# Editing a nanobody against ATG10

Target sequence: MLSRSDFVLACRAFARRHPHWSWADGHRTGYGYLTRTSTHVFKIPQYPSTMLELEGEDEVGLETDDPASAHPAPAPLTVQEFIVYSASFSVPAFYFTIHDTNGTPLSLNEILQTSLFKMELPGGSEATSFALSFPSLSFPVLSQGEHPTLGTPCWYFHPCETDAAVGEFLAEVEQSDWNEETRHLRWMELWLMIVGAVVNL

Starting nanobody: QVQLVESGGGLVQAGGSLRLSCAASGSLSGAIAMGWYRQAPGKQRELVAAILSDGSTEYADSVKGRFTISRDNAKNTVYLQMNSLKPGDTAVYYCNLLQVRDFRPVRYWGQGTQVTVSS

In silico complex, binder last:
């Protein structure tokens, strides 16, 4: 479990160490979050004039390595990423939005086909318009919701058993000379590595 | 499913060196850490060294400056270079891999390799 104040300390230390992430203050003290913008693509390139030729003929996928196929760069997808405190679970949670070049938000089924999502779906997974569920979990893994500080529509990954995994590993590697800031920083770094097993960061 | 195969253990005199290897195979997607644990007779298994997916390393205080962990990503192999060995380093050394599957941590262990340091 991580308090809101510990989350703030951890994130500020993290942002100093990891400059691609920015700390944004909320409108209230203690309600800030980490943010960055990234670019992703569909895993199967979406070309206006050539998309069907690739998928229909080369379902094996290796033919996309054909050097004679000089395709235009895939259209970029803009992702806003957030690490926000989840009061409900007393841990961080990964939130994001994703839009195409026209500013249109992607559907869940489209999100699952992007380079942002790197996990293979278990058998028996269910996707609705607003949630992805695994048969092994009692809650959706990925859900539509609202940014806890901004109030804007977002997708988020449920902060499943990440606290236990980080806590166990951290206890094994913790050094006697670590101060509280170092412990918080390392906690956040480990947490993000767990997220990185699912999300392409 | 992941399999870990250790090698490189043996008998060595105090002050000597050994290099342990751990080759990982199988479904390695979601692996976030590999490392070495050791267990001496009558003691609990303890972390010796770990290398994480971001390339950072962690060491037990008792081995800092003497042991070095490294990784060959092309071979999915992790190495532990053990220098200035002491009799207190005598233990079975186990390779470990921490994997995240469906947001759940799963640990895999090798069979272990014996390291014996004579005085």
């Amino acid at each position: 479990m991580l308090s809101r104040s510990d989350f703030v300390l951890a994130c500020r230390a993290f942002a100093r160490r990891h400059p691609h992430w920015s700390w944004a203050d909320g409108h209230r003290t203690g309600y800030g979050y980490l943010t960055r913008t990234s670019t992703h693509v569909f895993k199967i390139p979406q070309y206006p004039s050539t998309m069907l030729e690739l998928e229909g003929e080369d379902e094996v996928g290796l033919e996309t390595d054909d050097p004679a196929s000089a395709h235009p760069a895939p259209a970029p997808l803009t992702v806003q990423e957030f690490i926000v405190y989840s009061a409900s679970f007393s841990v961080p949670a990964f939130y994001f939005t994703i839009h195409d070049t026209n500013g249109t938000p992607l559907s869940l089924n489209e999100i699952l086909q992007t380079s942002l999502f790197k996990m293979e779906l278990p058998g028996g997974s269910e996707a609705t318009s607003f949630a992805l569920s695994f048969p092994s979990l009692s809650f959706p893994v990925l859900s539509q919701g609202e940014h806890p500080t901004l109030g804007t529509p977002c997708w988020y990954f449920h902060p499943c058993e990440t606290d236990a995994a980080v806590g166990e590993f951290l206890a094994e590697v913790e050094q006697s000379d670590w101060n509280e800031e170092t412990r918080h920083l390392r906690w956040m770094e480990l947490w993000l590595m767990i997220v990185g097993a699912v999300v392409n960061l | 499913q992941v399999q870990l195969v250790e090698s490189g253990g043996g008998l060595v005199q105090a002050g000597g060196s050994l290099r342990l290897s751990c080759a990982a195979s199988g479904s390695l997607s979601g692996a976030i850490a590999m490392g070495w644990y050791r267990q001496a007779p009558g003691k609990q298994r303890e972390l010796v060294a770990a290398i994480l997916s971001d390339g950072s390393t962690e060491y037990a205080d008792s081995v800092k400056g003497r042991f070095t962990i490294s990784r060959d990503n092309a071979k999915n192999t992790v190495y532990l270079q053990m220098n200035s060995l002491k009799p207190g380093d005598t233990a079975v050394y186990y390779c470990n891999l921490l994997q995240v599957r469906d947001f759940r941590p799963v640990r895999y262990w090798g069979q272990g390799t014996q390291v014996t340091v004579s005085s």

The target was the ubiquitin-like-conjugating enzyme ATG10 from Agaricales. The site included a helical face bearing the target's nonpolar Phe169, Met193 and Ile194, with the charged Glu172 and Arg186 alongside and neighbouring loop and strand residues such as Phe134 and Phe157. All structures and binding effects described here were computed, and none was measured.

Residues are numbered sequentially along each chain, without an antibody numbering scheme. Edited residues always belong to the nanobody, whose binding loops are CDR1, CDR2 and CDR3. Each candidate was made from, and compared with, the best design so far, called the working design.

## The CDR2 flank and the CDR3 tip

The first candidate had isoleucine in place of Thr57, a CDR2 residue with no steady target contact. In the prediction, this seemed to help binding, and it became the working design. Ile57 made no steady contact either, but the binder's Ile32 now reached the target's Ile194, its Phe103 reached Leu137, and its Asp102 moved from Phe134 to Pro122. Any benefit was probably indirect.

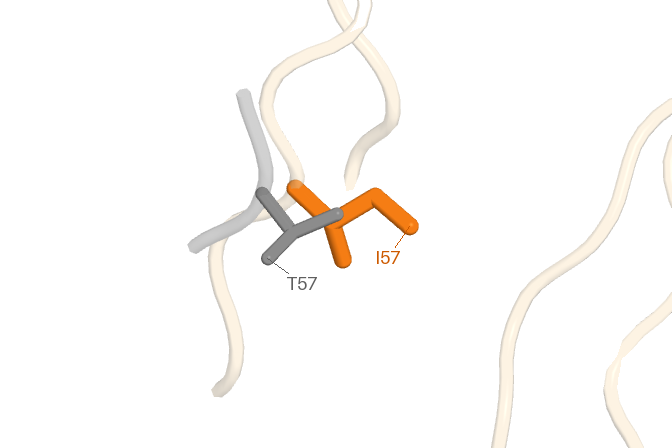
Isoleucine in place of Thr57, with the old side chain gray and the new one orange; target residues, blue in the close-ups, are too distant to appear here. The close-ups each come from a single predicted structure, whose polar contacts are dashed; the text counts only contacts that most of the models share.

The next candidate had threonine in place of Ile32, glutamate in place of Asp54, phenylalanine in place of Leu98 and glutamate in place of Asp102. On the target, Ile32 had touched Met193 and Ile194, Asp54 Arg186 and Met193, Leu98 Phe169, and Asp102 Pro122. The computed change was a large decrease in binding, and the edits were dropped. Glu54 kept its partners, Phe98 added the target's Glu168 and Glu102 added Met119, but Thr32 only grazed Phe169. Hydrogen bonds to the target's Gln175 and Ser176 also disappeared. Lost nonpolar packing at position 32 may have contributed, though no edit was isolated.

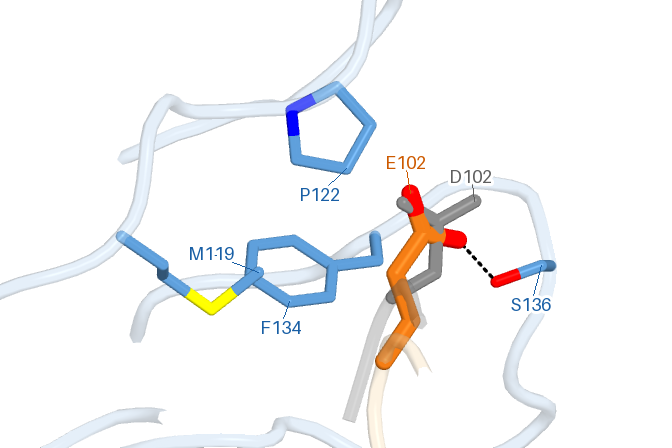
Glutamate in place of Asp102, with the target's Met119, Pro122, Phe134 and Ser136.

Valine was then tried alone in place of Asp102, which lay against the target's Pro122. One would expect this variant to bind far more weakly, and it was set aside. Val102 met the target's Phe134 and Leu137, while the binder's Ile32 lost Met193 and Ile194, and its Phe103 lost Leu137. The new nonpolar contacts apparently came at the expense of packing elsewhere.

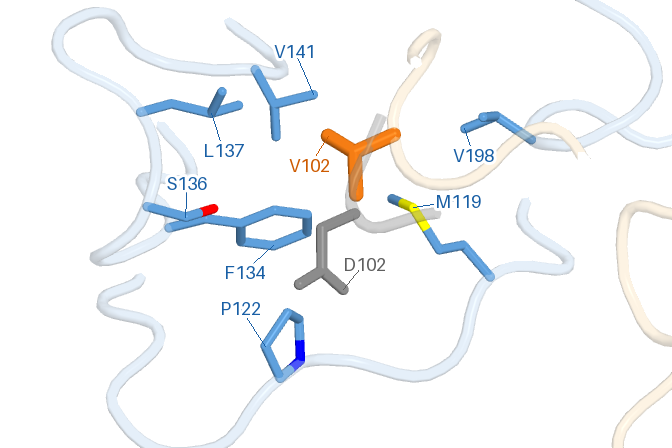
Valine in place of Asp102, with target residues including Pro122, Phe134 and Leu137.

A CDR2 candidate carried asparagine in place of Leu52, histidine in place of Asp54, threonine in place of Ser56 and phenylalanine in place of Tyr59. Leu52 had covered the target's Phe169 and Met193, Asp54 and Ser56 had bonded to Arg186, and Tyr59 had made a backbone hydrogen bond with Gln175. By the model's account, the set likely diminished binding greatly, and it was discarded. The nanobody could not be placed reliably, so its new contacts were unknown. Removing both a nonpolar contact and a salt bridge was a plausible cause.

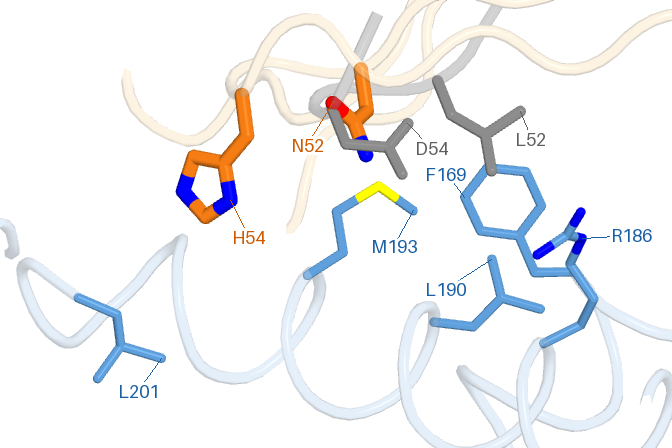
Asparagine in place of Leu52 and histidine in place of Asp54, with target residues including Phe169, Arg186 and Met193.

## The helical face and Arg186

The following candidate had threonine in place of Ser56, phenylalanine in place of Leu98 and leucine in place of Arg104. Ser56 had hydrogen-bonded to the target's Arg186, Leu98 had touched Phe169, and Arg104 had touched Leu137 and paired with Glu161. According to the structural model, binding increased, and all three edits entered the working design. Thr56 rested against Arg186, Leu104 kept Leu137, and Phe98 spanned Ala165, Phe169 and Ile194. Broader nonpolar packing may have outweighed the lost polar bonds, including the binder's Glu58 salt bridge to Arg186, but the credit could not be divided.

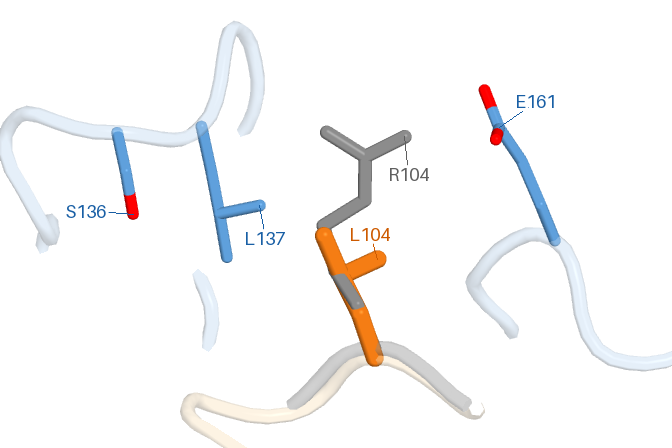
Leucine in place of Arg104, with the target's Ser136, Leu137 and Glu161.

Next came phenylalanine in place of Ala33, tryptophan in place of Tyr59, arginine in place of Phe98 and aspartate in place of Val100. Ala33 and Phe98 had shared the target's Phe169, Tyr59 had bonded to Gln175, and Val100 had touched Ile194 and Ala197. The edits seemed to hurt predicted binding severely and were rejected. No trustworthy arrangement of the complex emerged. Burying charges against nonpolar helices is costly, and the larger residue at position 33 may also have crowded the interface.

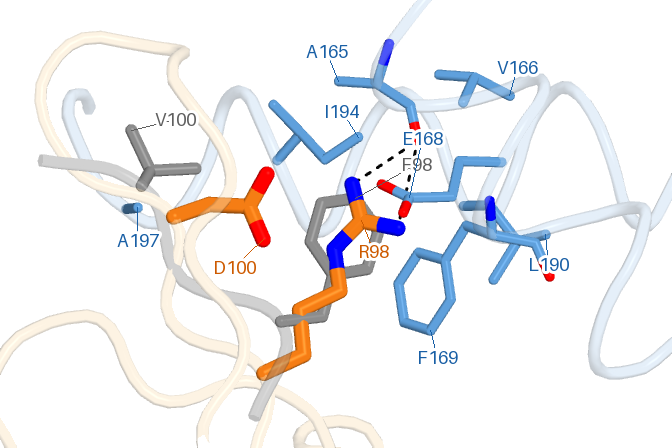
Arginine in place of Phe98 and aspartate in place of Val100, with target residues including Phe169, Ile194 and Ala197.

Arginine was tried in place of Asp54, which formed a salt bridge with the target's Arg186, touched Met193 and lay near the like-charged Glu189. The predicted change was a decrease in binding, so aspartate stayed. Arg54 retained only Met193, and the binder's Thr56 lost Arg186. Pairing with Arg186 appeared to matter more than avoiding Glu189.

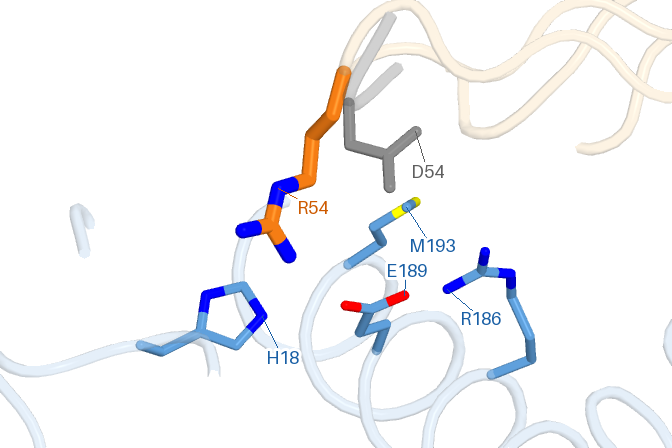
Arginine in place of Asp54, with the target's His18, Arg186, Glu189 and Met193.

## The margins around Ala197, Val173 and Pro122

Another candidate had serine in place of Gly30, a CDR1 residue that just brushed the target's Ala197. One would expect it to bind about as tightly as the working design, which was retained. Serine brushed Ala197 just as lightly, suggesting that this position contributed little.

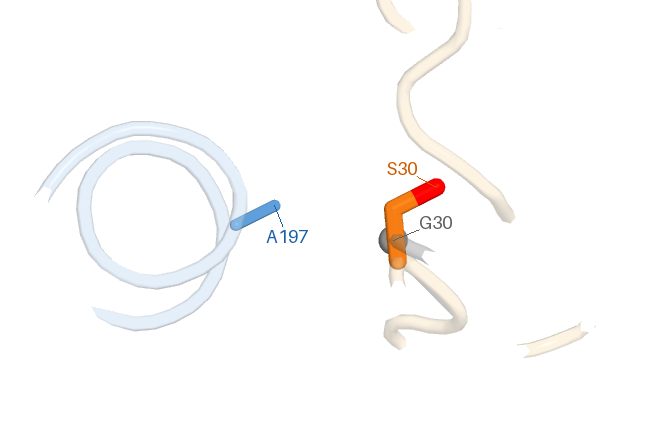
Serine in place of Gly30, with the target's Ala197.

Aspartate was then put in place of Glu58, which rested on the target's Val173. From what the model said, this likely had no real effect on binding, and it was not adopted. Asp58 kept Val173 and formed a salt bridge with Arg186. That bond may have added little because the binder's Asp54 already paired with the same arginine.

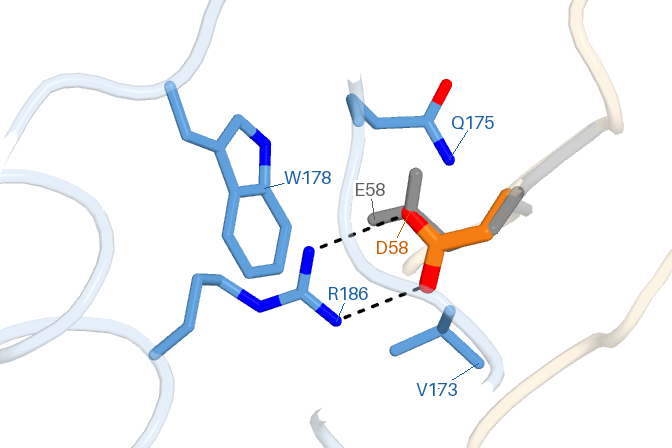
Aspartate in place of Glu58, with the target's Val173, Gln175, Trp178 and Arg186.

Valine in place of Asp102 returned on the updated working design, where aspartate still touched the target's Pro122. According to the structural model, it decreased binding, and Asp102 remained. Val102 reached the target's Met119 and Phe134, while the binder's Phe103 lost Phe134 and its Thr56 lost Arg186. In both settings, valine seemed to unsettle the neighbouring phenylalanine.

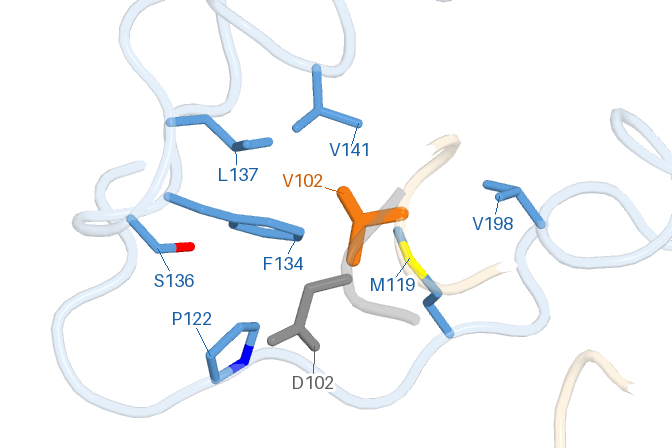
Valine in place of Asp102, with target residues including Met119, Pro122 and Phe134.

The next edit was asparagine in place of Val100, which sat on the target's Ile194 and Ala197. It seemed to hurt binding in the prediction and was dropped. Asn100 kept both contacts and added a hydrogen bond to the backbone of Ile194. That bond probably did not repay the cost of taking a polar amide out of water.

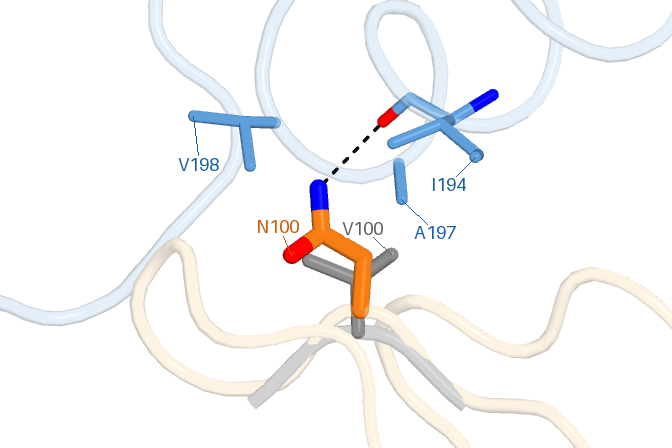
Asparagine in place of Val100, with the target's Ile194, Ala197 and Val198.

## The Phe103 pocket and the Met193 patch

One candidate combined alanine in place of Gly30, asparagine in place of Glu58, leucine in place of Phe103 and aspartate in place of Leu104. Gly30 had grazed the target's Ala197, Glu58 had touched Val173, and Leu104 had touched Leu137. Phe103 had occupied a pocket of Phe134, Leu137, Val141, Phe157 and Val198. The computed change was a decrease in binding, and nothing was kept. Positions 30 and 58 held their contacts, but Leu103 reached only Val141 and Val198, and Asp104 had no steady partner. Thinner CDR3 packing was the likeliest explanation.

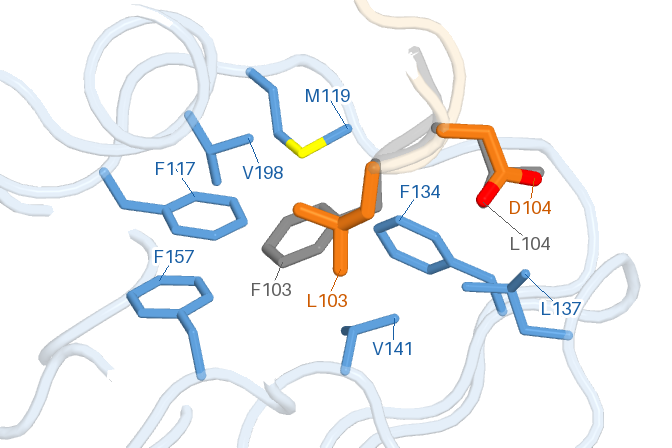
Leucine in place of Phe103 and aspartate in place of Leu104, with target residues including Phe134, Leu137, Val141 and Phe157.

Another had isoleucine in place of Leu28, serine in place of Gly30, valine in place of Met34 and alanine in place of Ser53. Leu28 and Met34 had lacked steady contacts, while Gly30 and Ser53 had skimmed the target's Ala197 and Met193, respectively. One would expect this variant to bind more tightly, and it became the working design. Ala53 settled against Met193, the edited CDR1 residues made no steady contact, and the binder's Pro105 gained Glu161. Ser30 alone had been neutral, so the gain may have come from alanine's fit against methionine or from changes in loop shape.

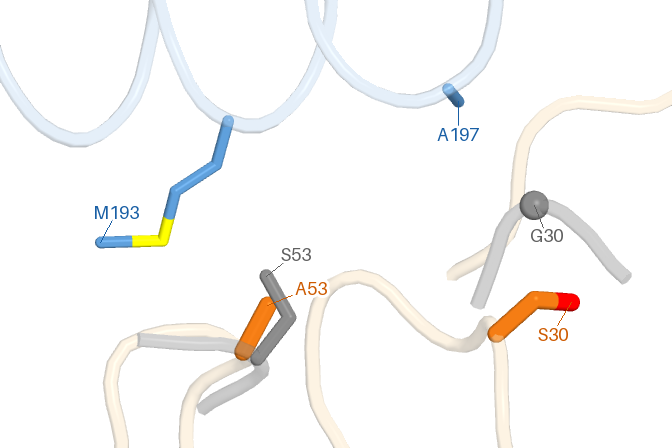
Alanine in place of Ser53 and serine in place of Gly30, with the target's Met193 and Ala197.

Then came phenylalanine in place of Leu52, glutamine in place of Glu58, tyrosine in place of Phe103 and glycine in place of Arg107. Leu52 had touched the target's Phe169 and Met193, Glu58 had touched Val173, Phe103 had filled its pocket, and Arg107 had paired with Glu172. By the model's account, binding likely fell sharply, and the edits were discarded. Phe52 touched more of the helices, while Gln58 and Tyr103 bonded to the target backbone at Val173 and His158. However, the binder's Gly107, Tyr37 and Leu47 lost their hold or bond on Glu172, although its Arg45 gained a salt bridge there. This disruption may have outweighed the additions.

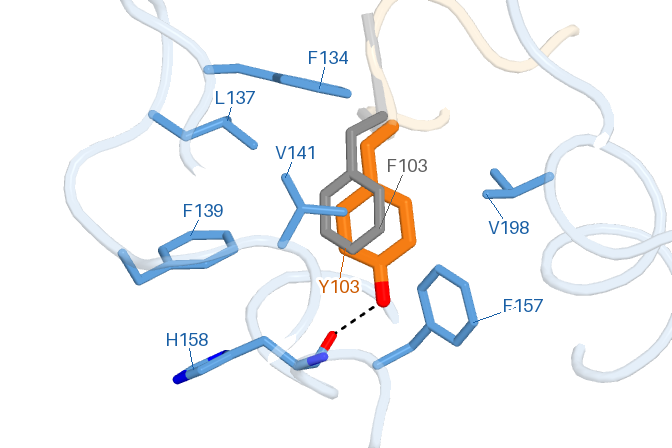
Tyrosine in place of Phe103, with target residues including Phe134, Phe157 and His158.

A further candidate had valine in place of Ala53, threonine in place of Tyr59, phenylalanine in place of Val100 and tryptophan in place of Phe103. The old residues had met the target's Met193, Gln175, Ile194 and Ala197, and the pocket, respectively. According to the structural model, binding decreased greatly, and the working design stood. Val53 kept Met193, but Thr59 lost the bond to Gln175. Phe100 added Met119 and Val198, while Trp103 shifted toward Phe117 and Leu121 and bonded to the backbone of Met119 and Glu120. The larger rings may have strained the fit, though the contacts alone did not explain the loss.

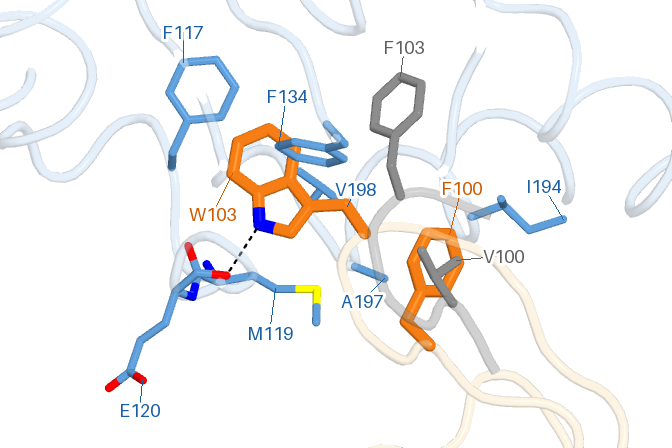
Tryptophan in place of Phe103 and phenylalanine in place of Val100, with target residues including Phe117, Met119, Glu120 and Ile194.

## The assembled interface

The best design carried Ile28, Ser30, Val34, Ala53, Thr56, Ile57, Phe98 and Leu104. It was predicted to bind far better than the starting nanobody, with a confidently modelled interface.

Final nanobody: QVQLVESGGGLVQAGGSLRLSCAASGSISSAIAVGWYRQAPGKQRELVAAILADGTIEYADSVKGRFTISRDNAKNTVYLQMNSLKPGDTAVYYCNLFQVRDFLPVRYWGQGTQVTVSS

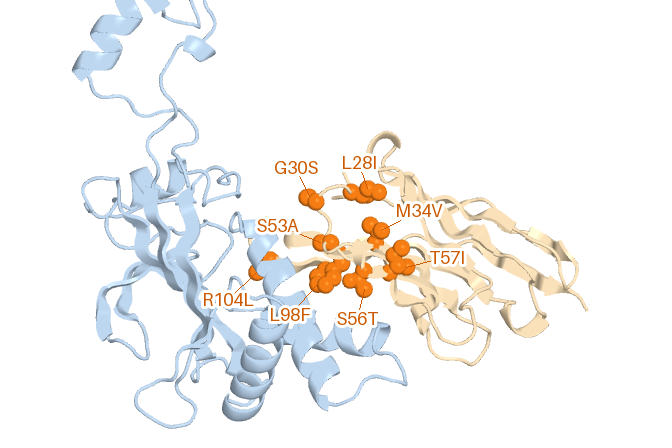
The final complex, with the target pale blue, the nanobody pale orange and side chains that differ from the start as orange spheres.

## What the target wants

The predictions favored nonpolar side chains over the target's Phe169, Met193, Ile194 and Ala197, supplied by the binder's Ile32, Ala33, Leu52, Ala53, Phe98 and Val100. In the pocket around the target's Val141, Phe157 and Val198, they favored phenylalanine at binder position 103, with leucine beside it at 104. Leucine, tyrosine and tryptophan at 103 all appeared in candidates predicted to bind more weakly, though always with other edits.

Around this core, the favored design paired the binder's Asp54 with the target's Arg186, and its Tyr37 and Arg107 with Glu172, while the Tyr59 backbone bonded to Gln175. Conservative edits at binder positions 30 and 58 made little predicted difference. The clearest things to avoid were a positive charge at 54, a polar side chain at 100 and valine at 102. Extra contacts often failed to improve predicted binding when existing ones were disturbed.